The surface covered by the binder on its target, a DUF4145 domain-containing protein, is formed by several helical segments and the loops beside them, and it mixes nonpolar side chains with polar and charged ones. The binder is a 64-residue miniprotein. All structures and effects on binding described here come from computation, not experiment.

Target sequence: MAYKSADEILKPDSRFDNLCVPEGEGLRFMTIADHHQMIEEVALAGAAPAEVRDAYDRARNAKLYAFFDYDLFVVGEVQAFGAFELALKHRLNGHGLQQKGTLRNLVDRARKAGVFPKLVPGASILDDQVEVIILLRNALAHGNSEIHPPGMALRTLELCAWGIDTVFPLQIAADGA

Starting binder sequence: MSFDKDLGAPIEDVKEVEDFVEELAKEKGKKKSELTFDEVYNAYGGTSFIFIWLYIALKKKGKV

Here is the predicted structure of the unmutated complex.
Amino acid sequence: MAYKSADEILKPDSRFDNLCVPEGEGLRFMTIADHHQMIEEVALAGAAPAEVRDAYDRARNAKLYAFFDYDLFVVGEVQAFGAFELALKHRLNGHGLQQKGTLRNLVDRARKAGVFPKLVPGASILDDQVEVIILLRNALAHGNSEIHPPGMALRTLELCAWGIDTVFPLQIAADGA
Amino acid sequence: MSFDKDLGAPIEDVKEVEDFVEELAKEKGKKKSELTFDEVYNAYGGTSFIFIWLYIALKKKGKV
Repeated sequence: MAYKSADEILKPDSRFDNLCVPEGEGLRFMTIADHHQMIEEVALAGAAPAEVRDAYDRARNAKLYAFFDYDLFVVGEVQAFGAFELALKHRLNGHGLQQKGTLRNLVDRARKAGVFPKLVPGASILDDQVEVIILLRNALAHGNSEIHPPGMALRTLELCAWGIDTVFPLQIAADGA
Repeated sequence: MSFDKDLGAPIEDVKEVEDFVEELAKEKGKKKSELTFDEVYNAYGGTSFIFIWLYIALKKKGKV
């Protein structure tokens, strides 16, 4: 369903009709409350500034409204990767400044600054969660014909939340400062 | 639609990735654990967020 008529705006997307969640050793149909709870649990836990937190929460809101339009899951993923990139810009450039460069350039600079560990020579890039973020973001940028299931969308959001929290970890008070 | 509980993905998509990796390993004469990401990605021949995501998740769980 592409463009919605006015009376379709608040109808749950029919692709949710048969989605299930665990209940004991069995399954039950997923509700909007289950959907909200799953997304609520993927909150940022670190010290990201308000602009970054707002950008990430726009991703969460897009995924909340995916209950009414299943194709919004991928919109939320695009926004989540955007929030991660914004976090890097804030960390590396300070407030209010745009940094030129690709996501790759921002990540490389972040590694040099000690924000992320340096890559381990000879190790698989799949062992580094930041490289996984870049891979997935680039795959998304090349095309968007795939329908992303809710579980995958949620785990992608978790990955971006981890990335943002790593860029802005909770400050540990300096002893003897 | 049946979902793999651990991966949050349709069982058919998970099986497709596992089967692809198994066939590629046989074709290359390698164990699945000896395939590099570049080998798998190049052999897959397309760009798929779902394939990449599932391959990464399955690799971390030791299933491919």

Each round makes one mutation in the template, the best binder so far, and is judged against it.

Round 1 tests F49H in binder helix 3. Phe49 lies against target Glu77, Phe81, Leu136, Leu140, His148, Met152 and Thr156, and its backbone hydrogen-bonds to target Glu146. All told, the F49H variant is predicted to bind the target more weakly, and the template stays. No reliable complex emerges, but a polar imidazole may be costly to bury in this largely nonpolar pocket.

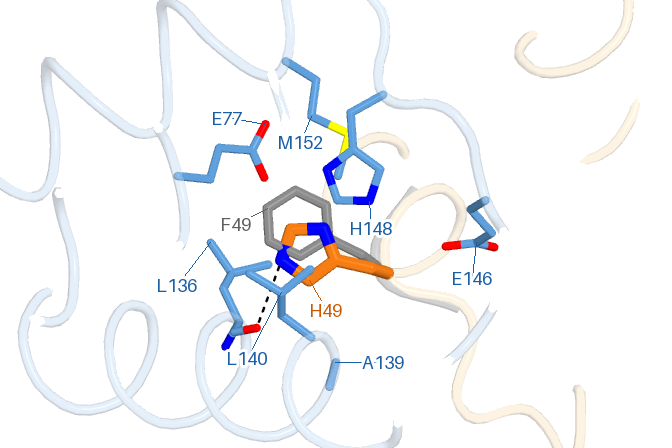
F49H is shown with the old side chain in gray, the new one in orange and target residues, including Leu136, Leu140, Glu146 and Met152, in blue. Throughout, dashed lines are the polar contacts of just the one model drawn; the text goes by what most predictions agree on, which may be fewer bonds.

Round 2 makes D6E in the binder's N-terminal loop, where the Asp6 backbone hydrogen-bonds to target Arg155. Introducing D6E is expected to leave binding intact, and the template is retained. Glu6 holds no lasting contact, while binder Trp53 gains target Thr156 and Leu159. The lost bond may be minor, or offset by these gains.

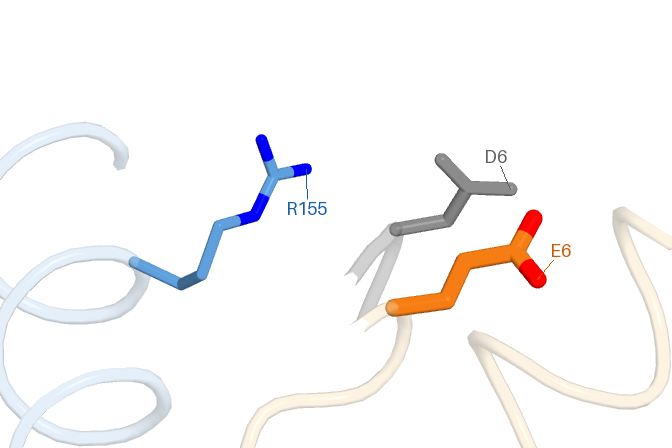
D6E is shown beside target Arg155.

Round 3 places K5W in the same loop, where Lys5 only grazes target Arg155. Binding-wise, the K5W variant is modelled as essentially unchanged and is not kept. Trp5 likewise just brushes Arg155, and binder Phe3 loses target Pro149. The large ring apparently finds little surface to cover.

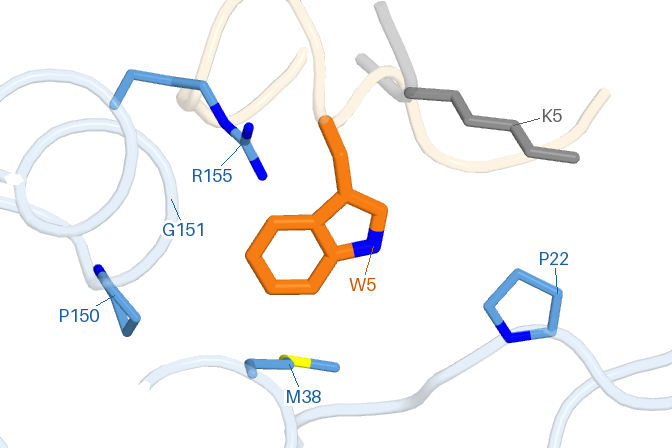
K5W is shown with the old binder laid onto the new pose, near target Pro22, Met38, Pro150, Gly151 and Arg155.

Round 4 tests F37N in binder helix 2, where Phe37 rests on target Leu126 and Leu135. All told, the F37N variant is computed to bind more weakly and is set aside. Its placement is too uncertain to assign contacts, though a small amide is probably a poor partner for leucines.

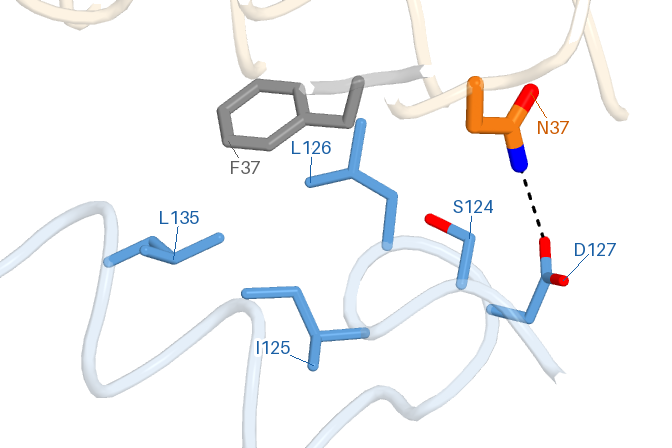
F37N is shown with target Ile125, Leu126, Asp127 and Leu135.

Round 5 makes W53E in binder helix 3, where Trp53 covers target Leu136, Met152 and Arg155. Introducing W53E is predicted to lower binding, so the template stands. The variant has no dependable bound arrangement. Any attraction to Arg155 seemingly fails to repay the loss of an aromatic face and the placing of charge beside nonpolar residues.

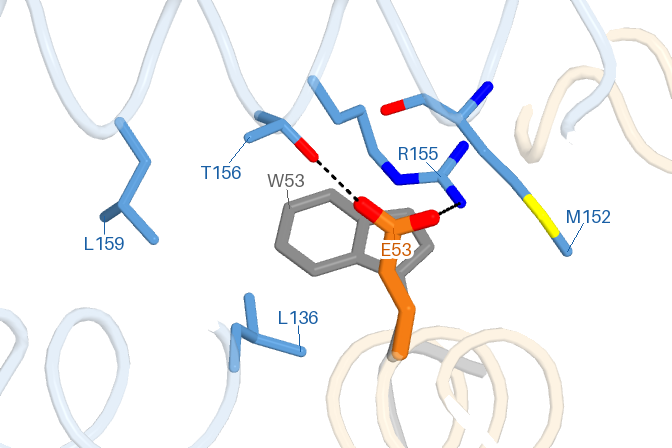
W53E is shown with target Leu136, Met152, Arg155, Thr156 and Leu159.

Round 6 places T47E in the binder loop before helix 3, where Thr47 leans on target His142. Binding-wise, the T47E variant is predicted to be about the same and is not adopted. Glu47 leaves His142 and only skims target Ala139 and Asn144, while binder Trp53 gains target Thr156 and Leu159. The histidine contact appears dispensable.

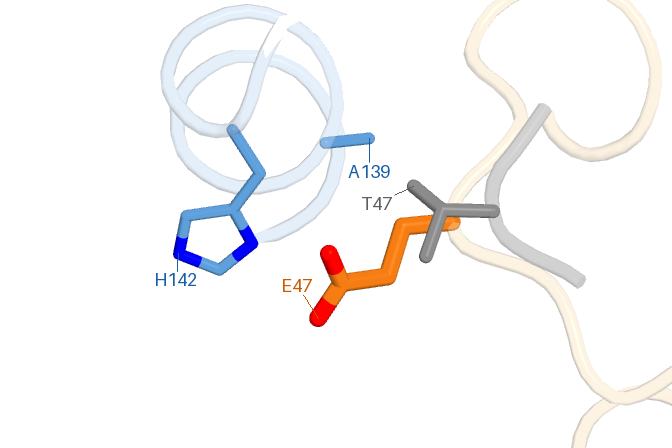
T47E is shown with target Ala139 and His142.

Round 7 tests Y55R in binder helix 3, where Tyr55 lies against target Leu126. All told, the Y55R variant is expected to bind more weakly and is dropped. The modelled complex is unreliable, but a flexible, charged side chain plausibly covers the leucine less well than a ring does.

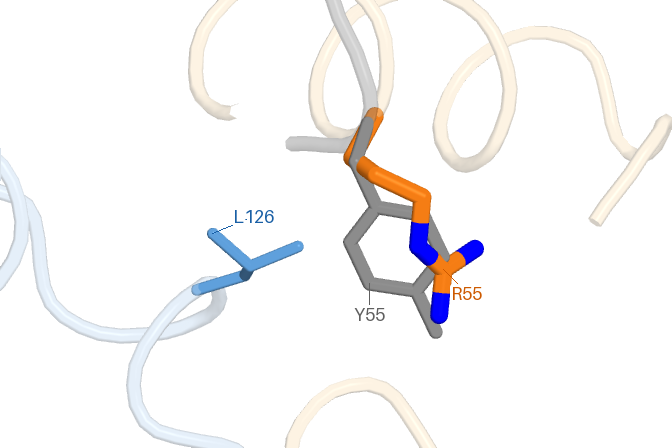
Y55R is shown beside target Leu126.

Round 8 makes D6N, again at the binder loop residue whose backbone bonds to target Arg155. Introducing D6N is computed to leave binding intact, and the template stays. Asn6 has no persistent partner on the target. Together with D6E, this suggests that neither the negative charge nor the backbone bond matters much.

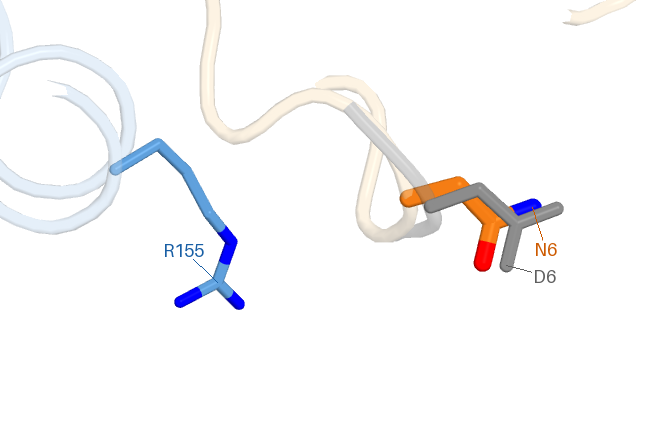
D6N is shown beside target Arg155.

Round 9 places F37R in binder helix 2, replacing the ring that meets target Leu126 and Leu135. Binding-wise, the F37R variant is predicted to be impaired and is discarded. Its contacts cannot be assigned with confidence. Since both a long charged residue and a short polar one fall short, the site probably depends on nonpolar surface.

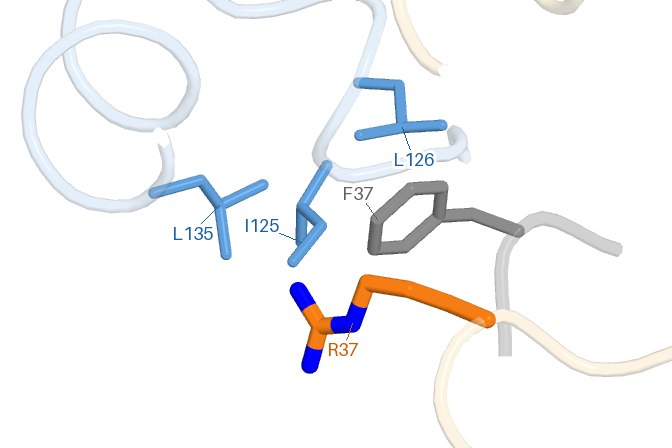
F37R is shown with target Ile125, Leu126 and Leu135.

Round 10 tests W53Y at the helix 3 tryptophan that touches target Leu136, Met152 and Arg155. All told, the W53Y variant is predicted to bind the target more strongly, and it becomes the template. Tyr53 keeps Met152 and Arg155 but gives up Leu136, and binder Pro10 loses target Pro149. These contacts do not explain the gain, although a smaller aromatic ring may fit more easily.

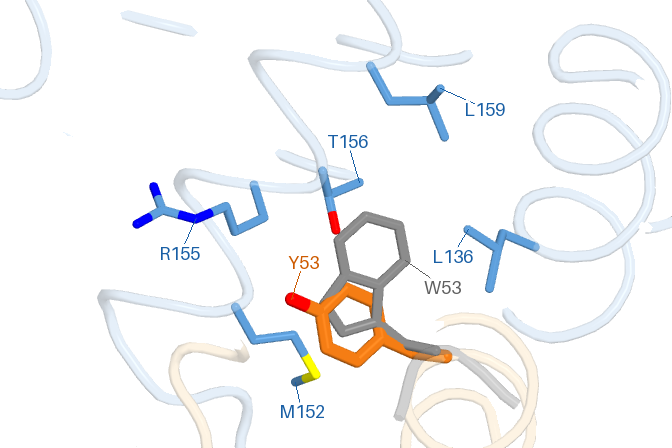
W53Y is shown with target Leu136, Met152, Arg155, Thr156 and Leu159.

Round 11 makes F49A in binder helix 3. In this template, Phe49 contacts target Phe81, Leu136, Ala139, Leu140, His148 and Met152, with its backbone bonded to Glu146. Introducing F49A is expected to raise binding, and the template becomes W53Y+F49A. Ala49 retains only Leu140 and the backbone bond. The binder's N-terminal loop also shifts: Gly8 moves its backbone hydrogen bond from target Met152 to Gly151, Phe3 moves from target Pro149 to Pro150, and Ala9 gains Pro149. A methyl group may let the binder settle differently, whereas histidine keeps most of the bulk and adds polarity.

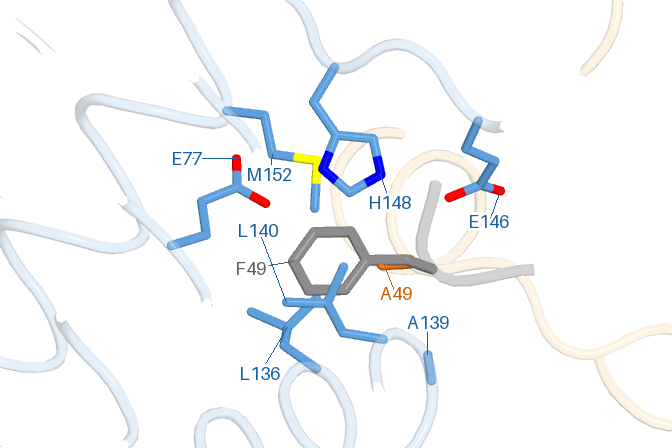
F49A is shown with target Leu136, Ala139, Leu140, Glu146, His148 and Met152.

Round 12 places I50L in binder helix 3. Ile50 touches target Glu146, Pro149 and Met152 and bonds to Glu146 through its backbone. Binding-wise, the I50L variant is modelled as improved, and the mutation joins the template. Leu50 keeps the hydrogen bond, Pro149 and Met152, but no longer presses against Glu146. Moving the side-chain branch away from the backbone may ease crowding there, and leucine generally suits a helix better.

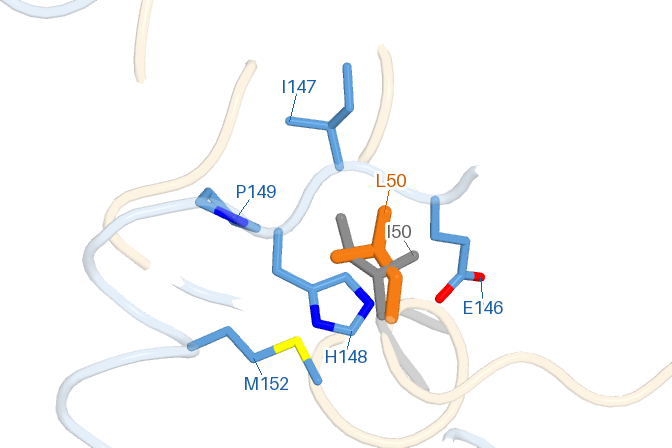
I50L is shown with target Glu146, Ile147, His148, Pro149 and Met152.

Round 13 tests T47S at the binder loop threonine that rests on target His142. All told, the T47S variant is predicted to bind about as well as the template, which is retained. Ser47 keeps the contact and adds a hydrogen bond to His142. Such a bond may yield little because it replaces bonds to water.

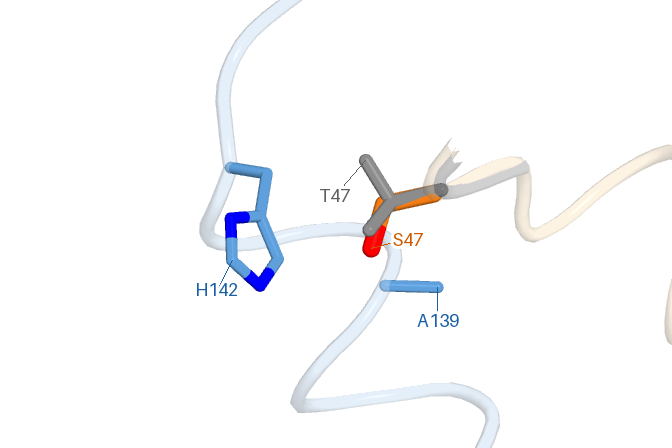
T47S is shown with target Ala139 and His142.

Round 14 makes A9G in the binder's N-terminal loop, where Ala9 sits against target Pro149. Introducing A9G is computed to lower binding sharply, so alanine stays. Gly9 scarcely reaches the proline, and the backbone bond between binder Gly8 and target Gly151 disappears. The methyl group likely both provides contact and restrains the loop in a shape that allows this bond.

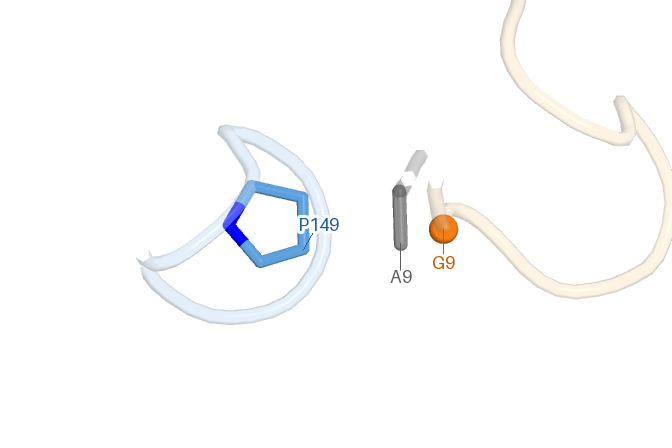
A9G is shown beside target Pro149.

Round 15 places S48Y just before binder helix 3, where Ser48 hydrogen-bonds to target Glu146. Binding-wise, the S48Y variant is predicted to be severely impaired and is rejected. Tyr48 lies against the glutamate without bonding to it. Serine's short reach probably lets it join the backbone of binder residues 49 and 50 in holding the carboxylate, which the much longer tyrosine cannot reproduce.

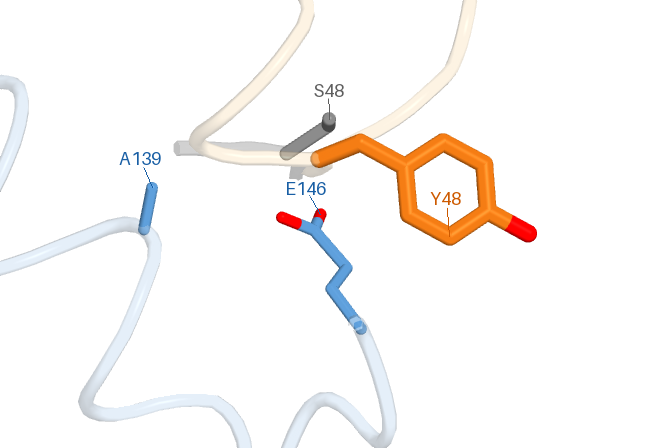
S48Y is shown with target Ala139 and Glu146.

Round 16 tests T36S in the loop before binder helix 2, where Thr36 has no consistent contact with the target. All told, the T36S variant is expected to bind much as before and is not carried forward. Ser36 also stays clear, which likely explains the tolerance. A new contact between binder Lys5 and target Leu27 brings no evident benefit.

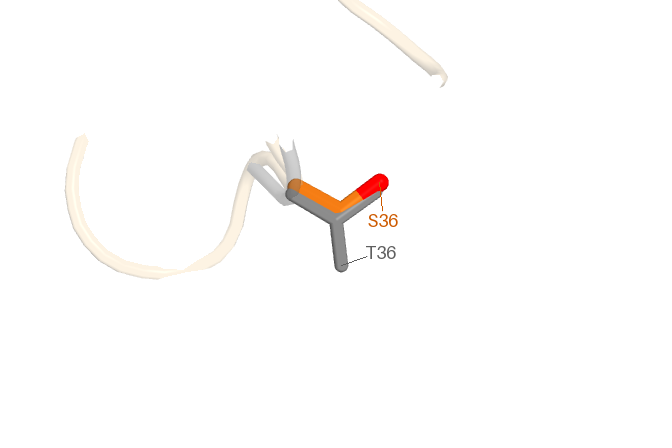
T36S is shown with no target residue close enough to be drawn.

Round 17 makes Y53I in binder helix 3, where Tyr53 now covers target Gly151, Met152 and Arg155. Introducing Y53I is predicted to lower binding greatly, and tyrosine is kept. Ile53 retains Met152 and Arg155 and exchanges Gly151 for target Leu136. Alongside the tryptophan and glutamate results, this suggests that the site prefers a flat aromatic ring and that hydrophobicity alone is insufficient.

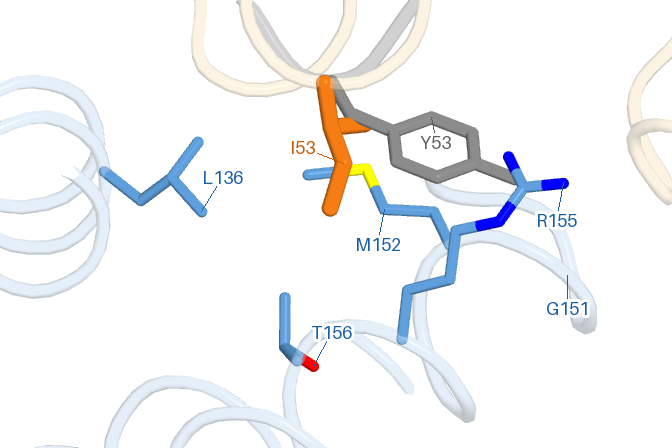
Y53I is shown with target Leu136, Gly151, Met152, Arg155 and Thr156.

Round 18 applies F37N to the current template, in which Phe37 of helix 2 meets target Ile125, Leu126 and Leu135. Binding-wise, the F37N variant is computed to be impaired, and the template stands. Asn37 keeps Leu126 and hydrogen-bonds to target Asp127. Binder Asp38 gains contact and a hydrogen bond with target Ser124, while binder Ile56 loses Leu126. The added polar bonds apparently do not compensate for the lost nonpolar packing.

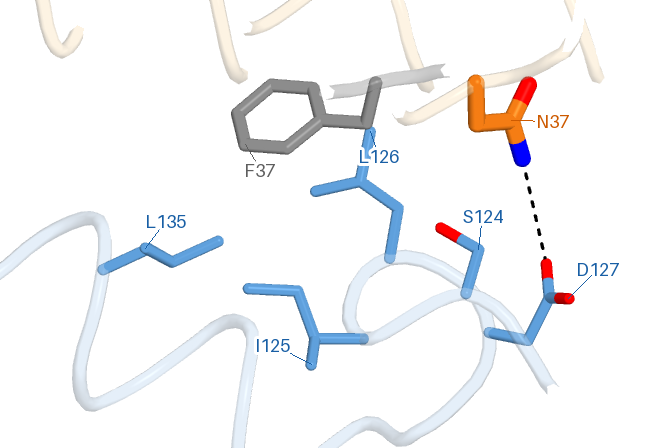
F37N is shown with target Ser124, Ile125, Leu126, Asp127 and Leu135.

The best design overall is W53Y+F49A+I50L. It is predicted to bind far better than the starting binder, and its interface is modelled with confidence.

Final binder sequence: MSFDKDLGAPIEDVKEVEDFVEELAKEKGKKKSELTFDEVYNAYGGTSALFIYLYIALKKKGKV

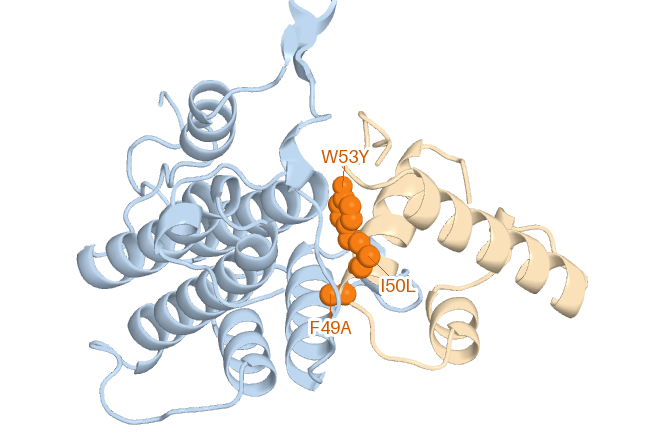
The final complex is shown with the target in pale blue, the binder in pale orange and the side chains that differ from the start as orange spheres.

The predictions favor a binder that holds target Glu146 at the start of helix 3, using a short hydrogen-bonding residue, Ser48, and the backbone of positions 49 and 50. Position 49 does best with alanine, despite the broader contacts of phenylalanine, and position 50 prefers leucine to isoleucine. Binder position 53 calls for an aromatic ring against target Gly151, Met152 and Arg155, with tyrosine the best of those tried. The nonpolar patch around target Leu126 and Leu135 favors the binder rings Phe37 and Tyr55, and is also covered by Ile52 and Ile56, which remain untested. In the binder's N-terminal loop, Ala9 against target Pro149 appears to support the neighboring backbone bond.

The predictions disfavor polar or charged replacements at binder position 37, arginine at 55, histidine at 49, a bulky ring at 48, glutamate or isoleucine at 53, and glycine at 9. Positions 5, 6, 36 and 47 tolerate the mutations tried, with no clear gain in predicted binding.